Researcher: This site asks a binder to satisfy an exposed strand, a partly hydrophobic helix face and charges of both signs, all close together. The target is a type II toxin-antitoxin system HicB family antitoxin from Candidatus Woesebacteria, possibly one domain of it, and the binder is a nanobody.

Target sequence: MSKIKPTKILHFNVLFEQDEDGYFVATVSNIPGCYTQGKTLEEAKQRIKEAIKVCLKDEKSCKRLEKIQRPNFIGFENITVQYA

Starting nanobody: QVQLVESGGGLVQAGGSLKVSCAASGRGASRLALAWFRQAPGKEREFVSGIRRRGETGYADSVKGRFTISRDNTKNTVSLQMDSLKPEDTAVYYCAASQIFIPSPLWIELIEYWGQGTQVTVSS

This is the structural model for those sequences.
Amino acid sequence: MSKIKPTKILHFNVLFEQDEDGYFVATVSNIPGCYTQGKTLEEAKQRIKEAIKVCLKDEKSCKRLEKIQRPNFIGFENITVQYA
Amino acid sequence: QVQLVESGGGLVQAGGSLKVSCAASGRGASRLALAWFRQAPGKEREFVSGIRRRGETGYADSVKGRFTISRDNTKNTVSLQMDSLKPEDTAVYYCAASQIFIPSPLWIELIEYWGQGTQVTVSS
Repeated sequence: MSKIKPTKILHFNVLFEQDEDGYFVATVSNIPGCYTQGKTLEEAKQRIKEAIKVCLKDEKSCKRLEKIQRPNFIGFENITVQYA
Repeated sequence: QVQLVESGGGLVQAGGSLKVSCAASGRGASRLALAWFRQAPGKEREFVSGIRRRGETGYADSVKGRFTISRDNTKNTVSLQMDSLKPEDTAVYYCAASQIFIPSPLWIELIEYWGQGTQVTVSS
């Protein structure tokens, strides 16, 4: 195990989508309005981690995010509906 | 890399209006989230407003209802229309850009590109 200092472990659900230009866009359900992008999925993953860590530096944001931890993530599903 | 050039600053009387603009150029500039920050003498640089490529916006509480951010993706420009100006709005206004969009004071830590700033002075 590396020399990572012990910290609280917090869980975040991140949605990745690919836009019309092929970029990966990442959003965080627990942090409204937070977006990032990358030309690859890995870039988008790294950038959303950076964004989350910055948000956690604010004491009020950190306390709020701790209170809503441990969502039971089940999944996302695409539902097709025919319409006019 | 990306370059940001502000324009439109000046002197205006309290209650007046002013529009500042920023032109973004360089590889990848059209993809970036764009923001306005400001810095008054003796104070820290603070978030004013931000806008995504797709048009989602955010504002600092102190400017909500008075300032309007807009973006022209064909010209890669962002503008800030400032109405009902107060002497407290006096500051150097900086254009900023990032791959990350967090329309809040925390965003300053993740800004990748800064412009040189344009002075806005509101006289009482």

How do they meet?

Modeller: The structures are computed, so every effect on binding is a prediction and not a measurement. Numbering runs sequentially along each chain, without an antibody scheme. In CDR3, binder F101 pairs its backbone with target Y35, while I100, I102 and L110 lie against the target's helix. Binder arginines in CDR1 and CDR2 meet the acidic target residues D19, E20 and D21.

Researcher: How would you classify the first step, Q99->R with L110->M?

Modeller: As affinity-reducing in the prediction, so the starting design remains the current lead. Binder Q99 hydrogen-bonds to target Q37 and rests against R47, while binder L110 covers target E50 and V54. The variant cannot be placed reliably. Repulsion between the new arginine and target R47 is plausible, but neither change is isolated.

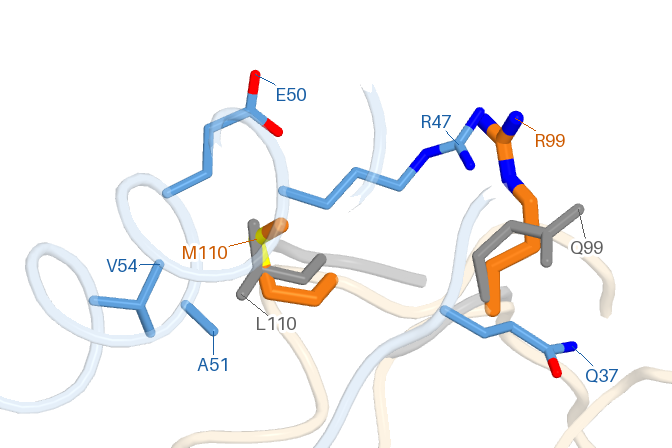
Q99->R and L110->M near target Q37, R47, E50 and V54, with old side chains gray, new ones orange and target residues blue. These views use one predicted model apiece and draw its polar contacts as dashes; the discussion ignores those that don't recur across predictions.

Researcher: With R31->K, E109->P and L110->R, does the binder hold on any differently?

Modeller: Yes, it is predicted to lose much of its hold. Binder R31 forms salt bridges with target D19 and D21, and binder E109 with target K57. No dependable arrangement emerges for the variant. Lysine may fail to reproduce arginine's network, proline may distort CDR3, and a charge at 110 may suit target V54 poorly.

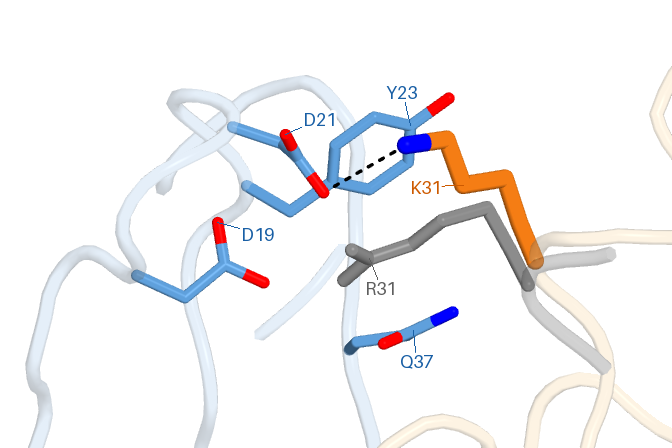
R31->K beside target D19, D21, Y23 and Q37.

Researcher: Is I102->L predicted to bind more strongly?

Modeller: Yes, it appears to, and it becomes the current lead. This CDR3 side chain keeps target C55 and trades A51 for C34, while binder I100 gains contact with target T36. Leucine has the same size but branches farther from the backbone, which may fit this hydrophobic patch better in the present loop.

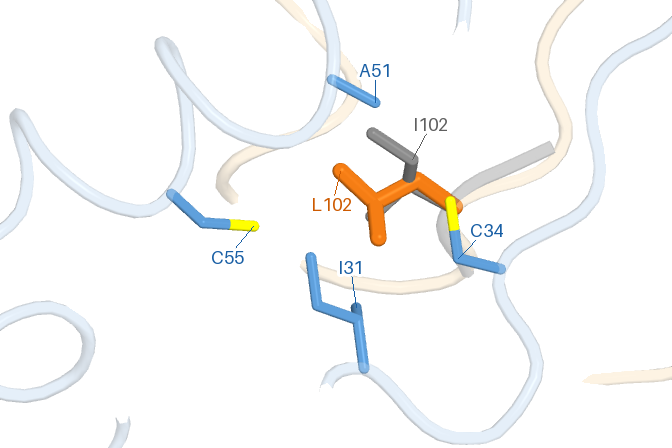
I102->L among target I31, C34, A51 and C55.

Researcher: Would R31->Q with R54->S count as affinity-maturing?

Modeller: No, it erodes predicted affinity. Binder Q31 keeps contact with target Y23 and a backbone hydrogen bond to Q37, but the salt bridges to D19 and D21 disappear. In CDR2, serine gives up the bridge to target E20. Removing positive charge opposite this acidic stretch is the likely cost.

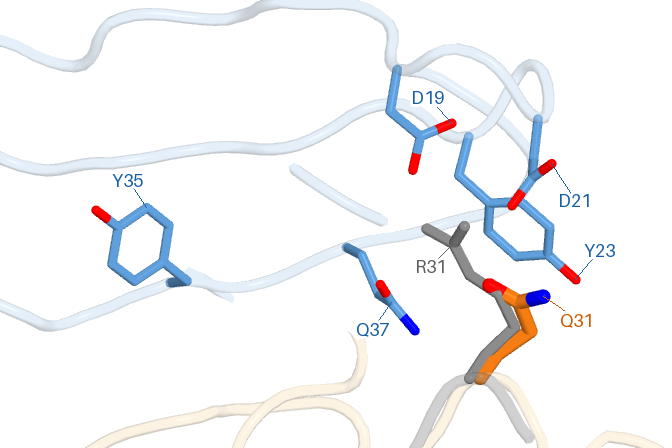
R31->Q with target D19, D21, Y23 and Q37.

Researcher: How do you classify R27->Y, E56->Q and L106->W together?

Modeller: As affinity-reducing, by computation. Binder Y27 only grazes target K39, and position 56 brushes target G33 before and after. In CDR3, L106 touches target C55 and D58, whereas tryptophan keeps only D58. Binder E109 also loses target V54, although I100 gains A51. The bulky ring may sit poorly there, but the other changes could contribute.

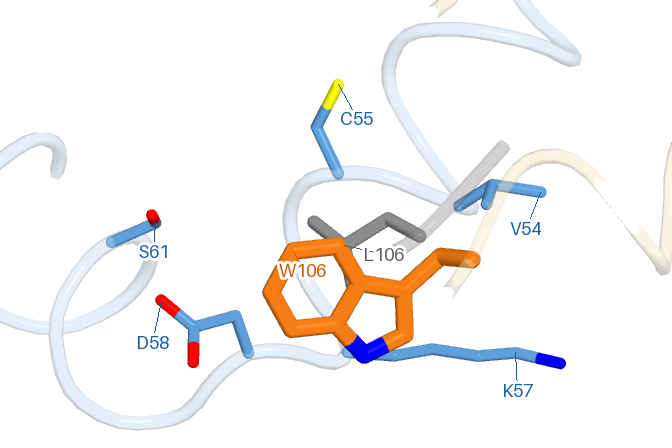
L106->W near target V54, C55, K57 and D58.

Researcher: If we swap in R52->T and E112->D, does the hold change?

Modeller: Not really; the modelled hold is about the same, and neither change is kept. Threonine at CDR2 position 52 meets target Y35 as arginine does, and binder 112 has no lasting contact either way. The bridge from binder R54 to target E20 disappears, suggesting that it is dispensable.

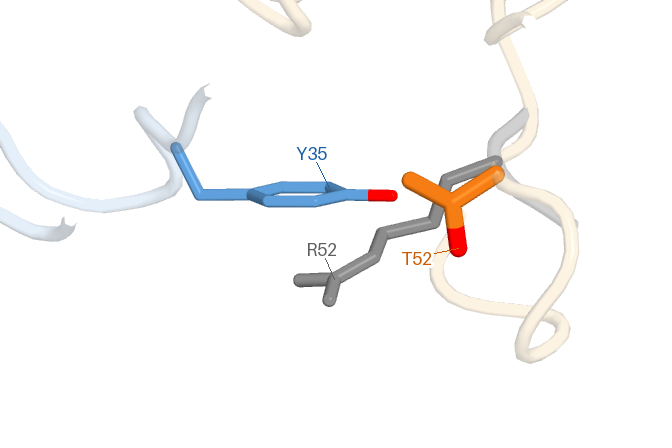
R52->T beside target Y35.

Researcher: Is L32->T expected to bind more strongly?

Modeller: No, predicted binding is comparable, and the current lead stays. Both side chains at this CDR1 position merely skim target Q37, which may be why the added polarity matters little.

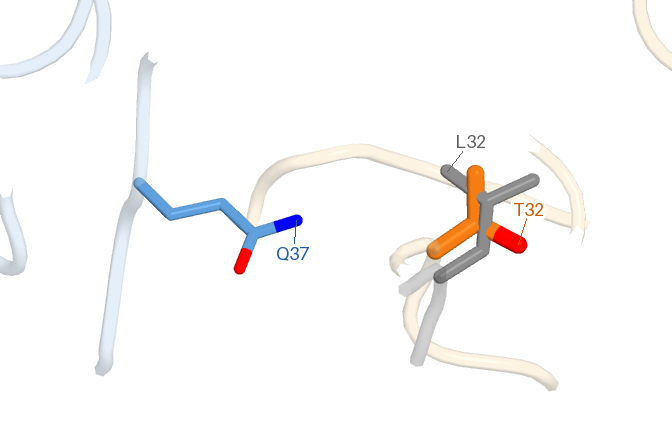
L32->T beside target Q37.

Researcher: Would R52->K, L106->F and L110->R mature affinity?

Modeller: No, computed affinity erodes sharply. Binder K52 still meets target Y35, and binder F106 trades target C55 for K57. Binder R110 gains a salt bridge to target E50 and keeps V54, but loses A51. Neighbouring contacts shift both ways. I infer that the new bridge cannot repay disturbing the leucines' fit, though no change is tested alone.

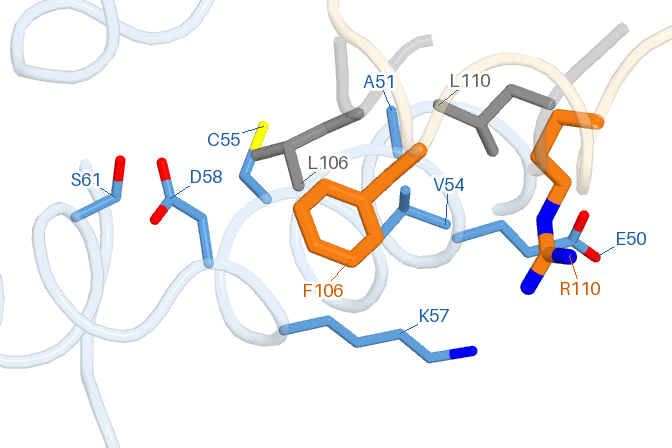
L106->F and L110->R with target E50, A51, V54, C55, K57 and D58.

Researcher: Where do R53->E, I100->R and F101->I fall?

Modeller: They are predicted to be strongly affinity-reducing. In the current lead, binder R53 pairs with target D21, binder I100 lies against target T36 and R47, and binder F101 against target Y35. The variant's placement is too uncertain to give new contacts. Both charge changes would bring like charges together, so the result says little about isoleucine at 101.

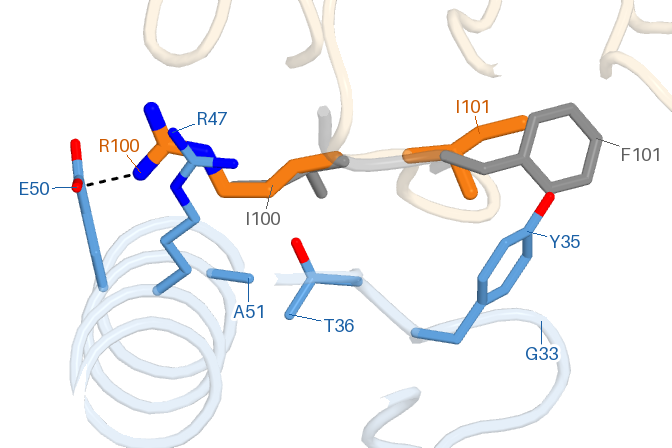
I100->R and F101->I near target Y35, T36, R47 and A51.

Researcher: Does the binder hold differently with R27->F and Q99->V?

Modeller: Yes, it is expected to lose hold. Binder F27 scarcely reaches target K39. Binder V99 stays against target R47 and gains a backbone hydrogen bond to T36, but its nonpolar side chain cannot keep the hydrogen bond to Q37. That loss may contribute, as may the exposed ring at 27.

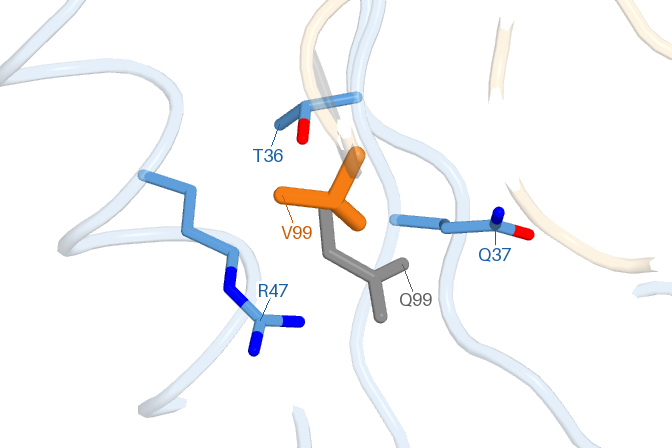
Q99->V with target T36, Q37 and R47.

Researcher: Are R52->V, Q99->Y and E109->Q predicted to strengthen binding?

Modeller: No, it appears comparable, so they are not carried forward. Binder V52 keeps target Y35, and binder Y99 keeps target R47 without bonding to Q37. Binder Q109 loses the bridge to target K57, while binder R54 exchanges target E20 for Y35. Either these polar links are individually modest or new packing offsets them.

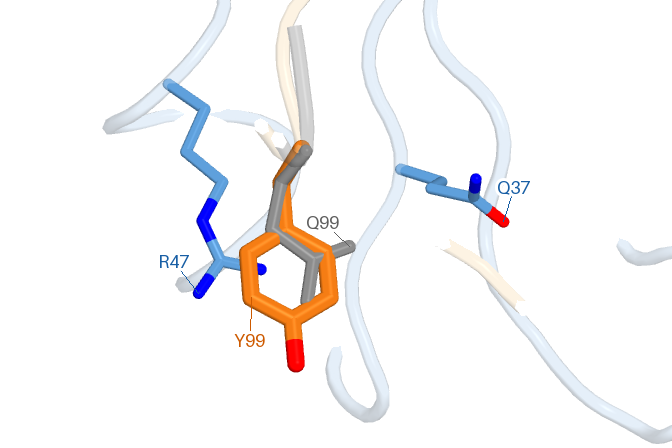
Q99->Y beside target Q37 and R47.

Researcher: Would F101->L be an affinity-maturing change?

Modeller: No, modelled affinity falls. Leucine preserves both the backbone pairing and the packing with target Y35. Binder L106 loses target C55, but binder Q99, L102 and P103 all gain contacts, so the contacts do not clearly explain the decline.

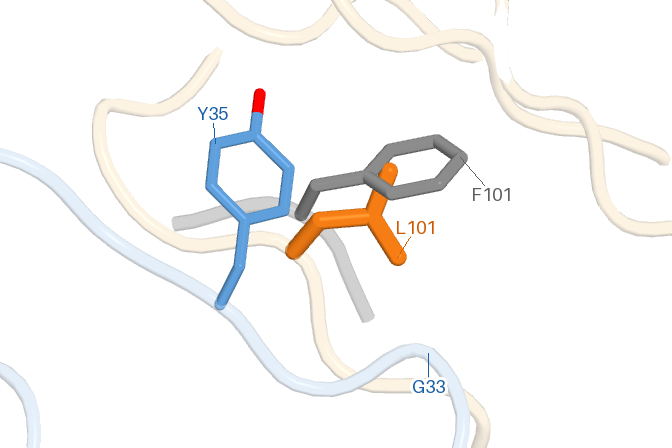
F101->L beside target G33 and Y35.

Researcher: How would you classify R52->Y with Q99->E?

Modeller: As affinity-enhancing in the prediction, and both join L102 in the current lead. Binder Y52 lies against target Y35. Binder E99 keeps the hydrogen bond to target Q37 and now nestles against it as well as R47. Binder R53 gains a bridge to target D19 as R54 loses E20. An acid near arginine and a ring against a ring are both plausible benefits, and the credit cannot be divided.

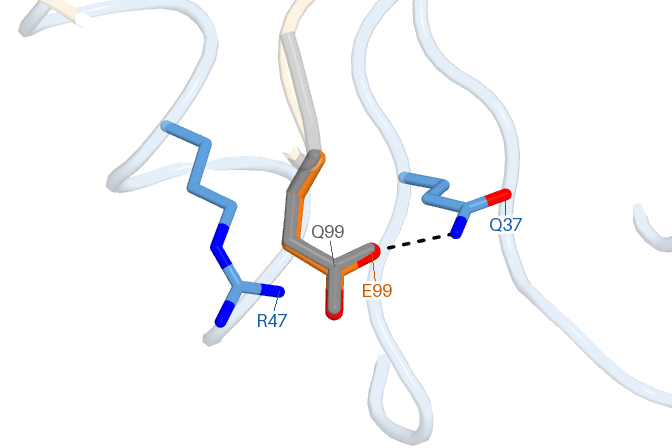
Q99->E beside target Q37 and R47.

Researcher: If we swap in P103->G, does the hold change?

Modeller: Yes, the predicted hold weakens, so proline stays. It only lightly meets target G33, and glycine makes no lasting contact, although binder I100 and F101 gain target A51 and G33 respectively. Proline restricts the backbone while glycine frees it, so the cost may lie in a floppier CDR3.

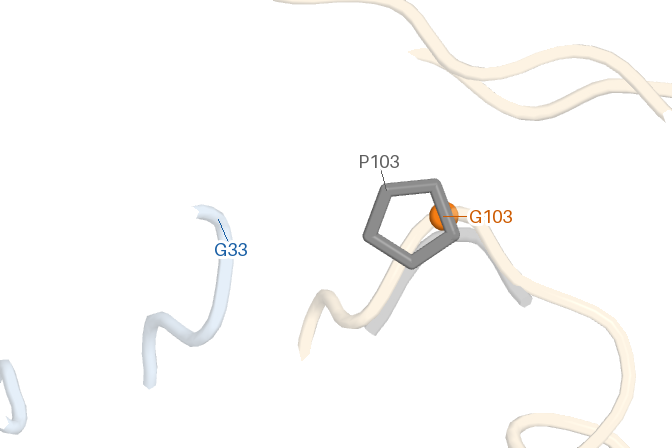
P103->G beside target G33.

Researcher: Is the variant with G28->I, F101->V and L102->I predicted to bind more strongly?

Modeller: Yes, it appears to, and it becomes the current lead. Binder I28 just brushes target Y23, V101 keeps the pairing with target Y35, and the restored I102 covers target A51, V54 and C55. Binder R53 and E99 gain backbone hydrogen bonds to target Y35 and T36. In exchange, binder R31 loses its backbone bond to target Q37, R53 its bridge to D19, and E56 its bond to Y35. The loops may sit better along the strand, but this step alone cannot say which change is responsible.

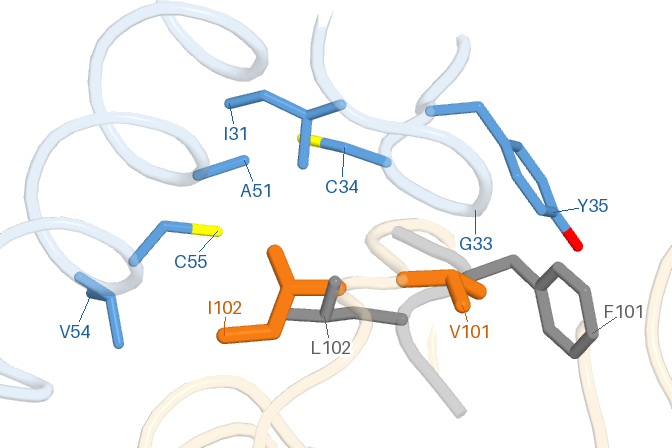
L102->I and F101->V among target Y35, A51, V54 and C55.

Researcher: Would V101->F mature affinity?

Modeller: No, it greatly erodes predicted affinity, so valine stays. Phenylalanine still pairs with target Y35 and adds G33, and the hydrogen bonds of binder R31 and E56 return. However, binder R53 and E99 lose their backbone bonds to target Y35 and T36. This isolates valine as important in this background. Smaller is not simply better, given leucine's earlier decline; valine's compact, strand-favoring branched shape may let its neighbours settle against the target.

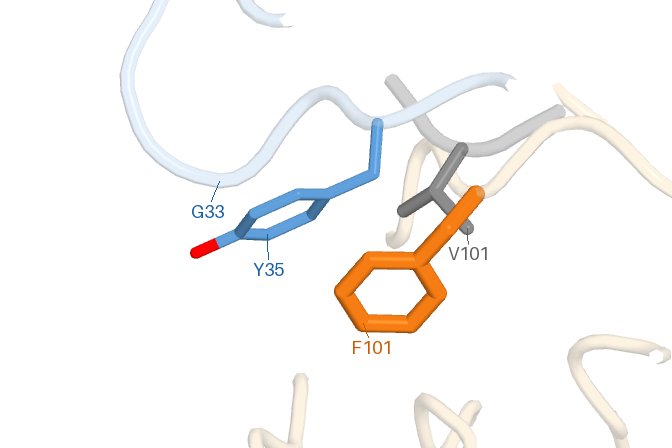
V101->F beside target G33 and Y35.

Researcher: Which design is best overall?

Modeller: The one carrying G28->I, R52->Y, Q99->E and F101->V, with position 102 back at isoleucine. It is predicted to bind far better than the start, with moderate confidence in its modelled interface.

Final nanobody: QVQLVESGGGLVQAGGSLKVSCAASGRIASRLALAWFRQAPGKEREFVSGIYRRGETGYADSVKGRFTISRDNTKNTVSLQMDSLKPEDTAVYYCAASEIVIPSPLWIELIEYWGQGTQVTVSS

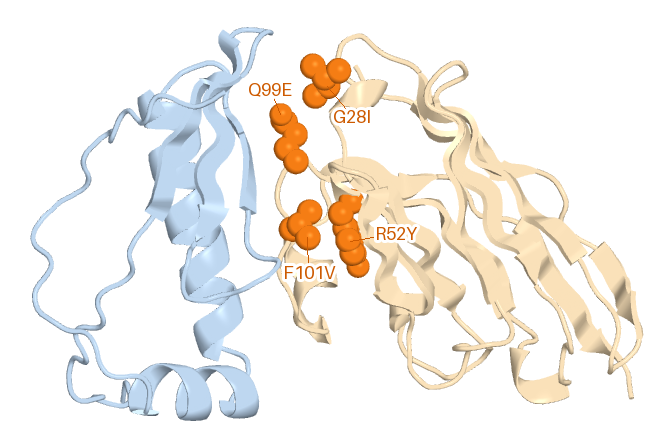
The final complex, with the target pale blue, the binder pale orange and side chains that differ from the start as orange spheres.

Researcher: What does this target want from a binder?

Modeller: The predictions favor a CDR3 that follows the target strand from Y35 to Q37. That means compact valine at binder 101 for backbone pairing, and glutamate at 99, which in the final model bonds to target T36 and Q37 and forms a salt bridge with R47. Its benefit is seen only alongside tyrosine at binder 52, a fairly tolerant position facing target Y35.

They also favor aliphatic side chains at binder 100, 102, 106 and 110 along the target helix and its end, proline at 103, and arginine at 31 facing target D19 and D21. The bridges to target E20 and K57 look more negotiable.

They disfavor glycine at binder 103 and a return to phenylalanine at 101. With less certainty, because the changes come in groups, they also disfavor arginine at 99, 100 or 110, large rings at 106, and stripping positive charge from the loops that face the acidic patch.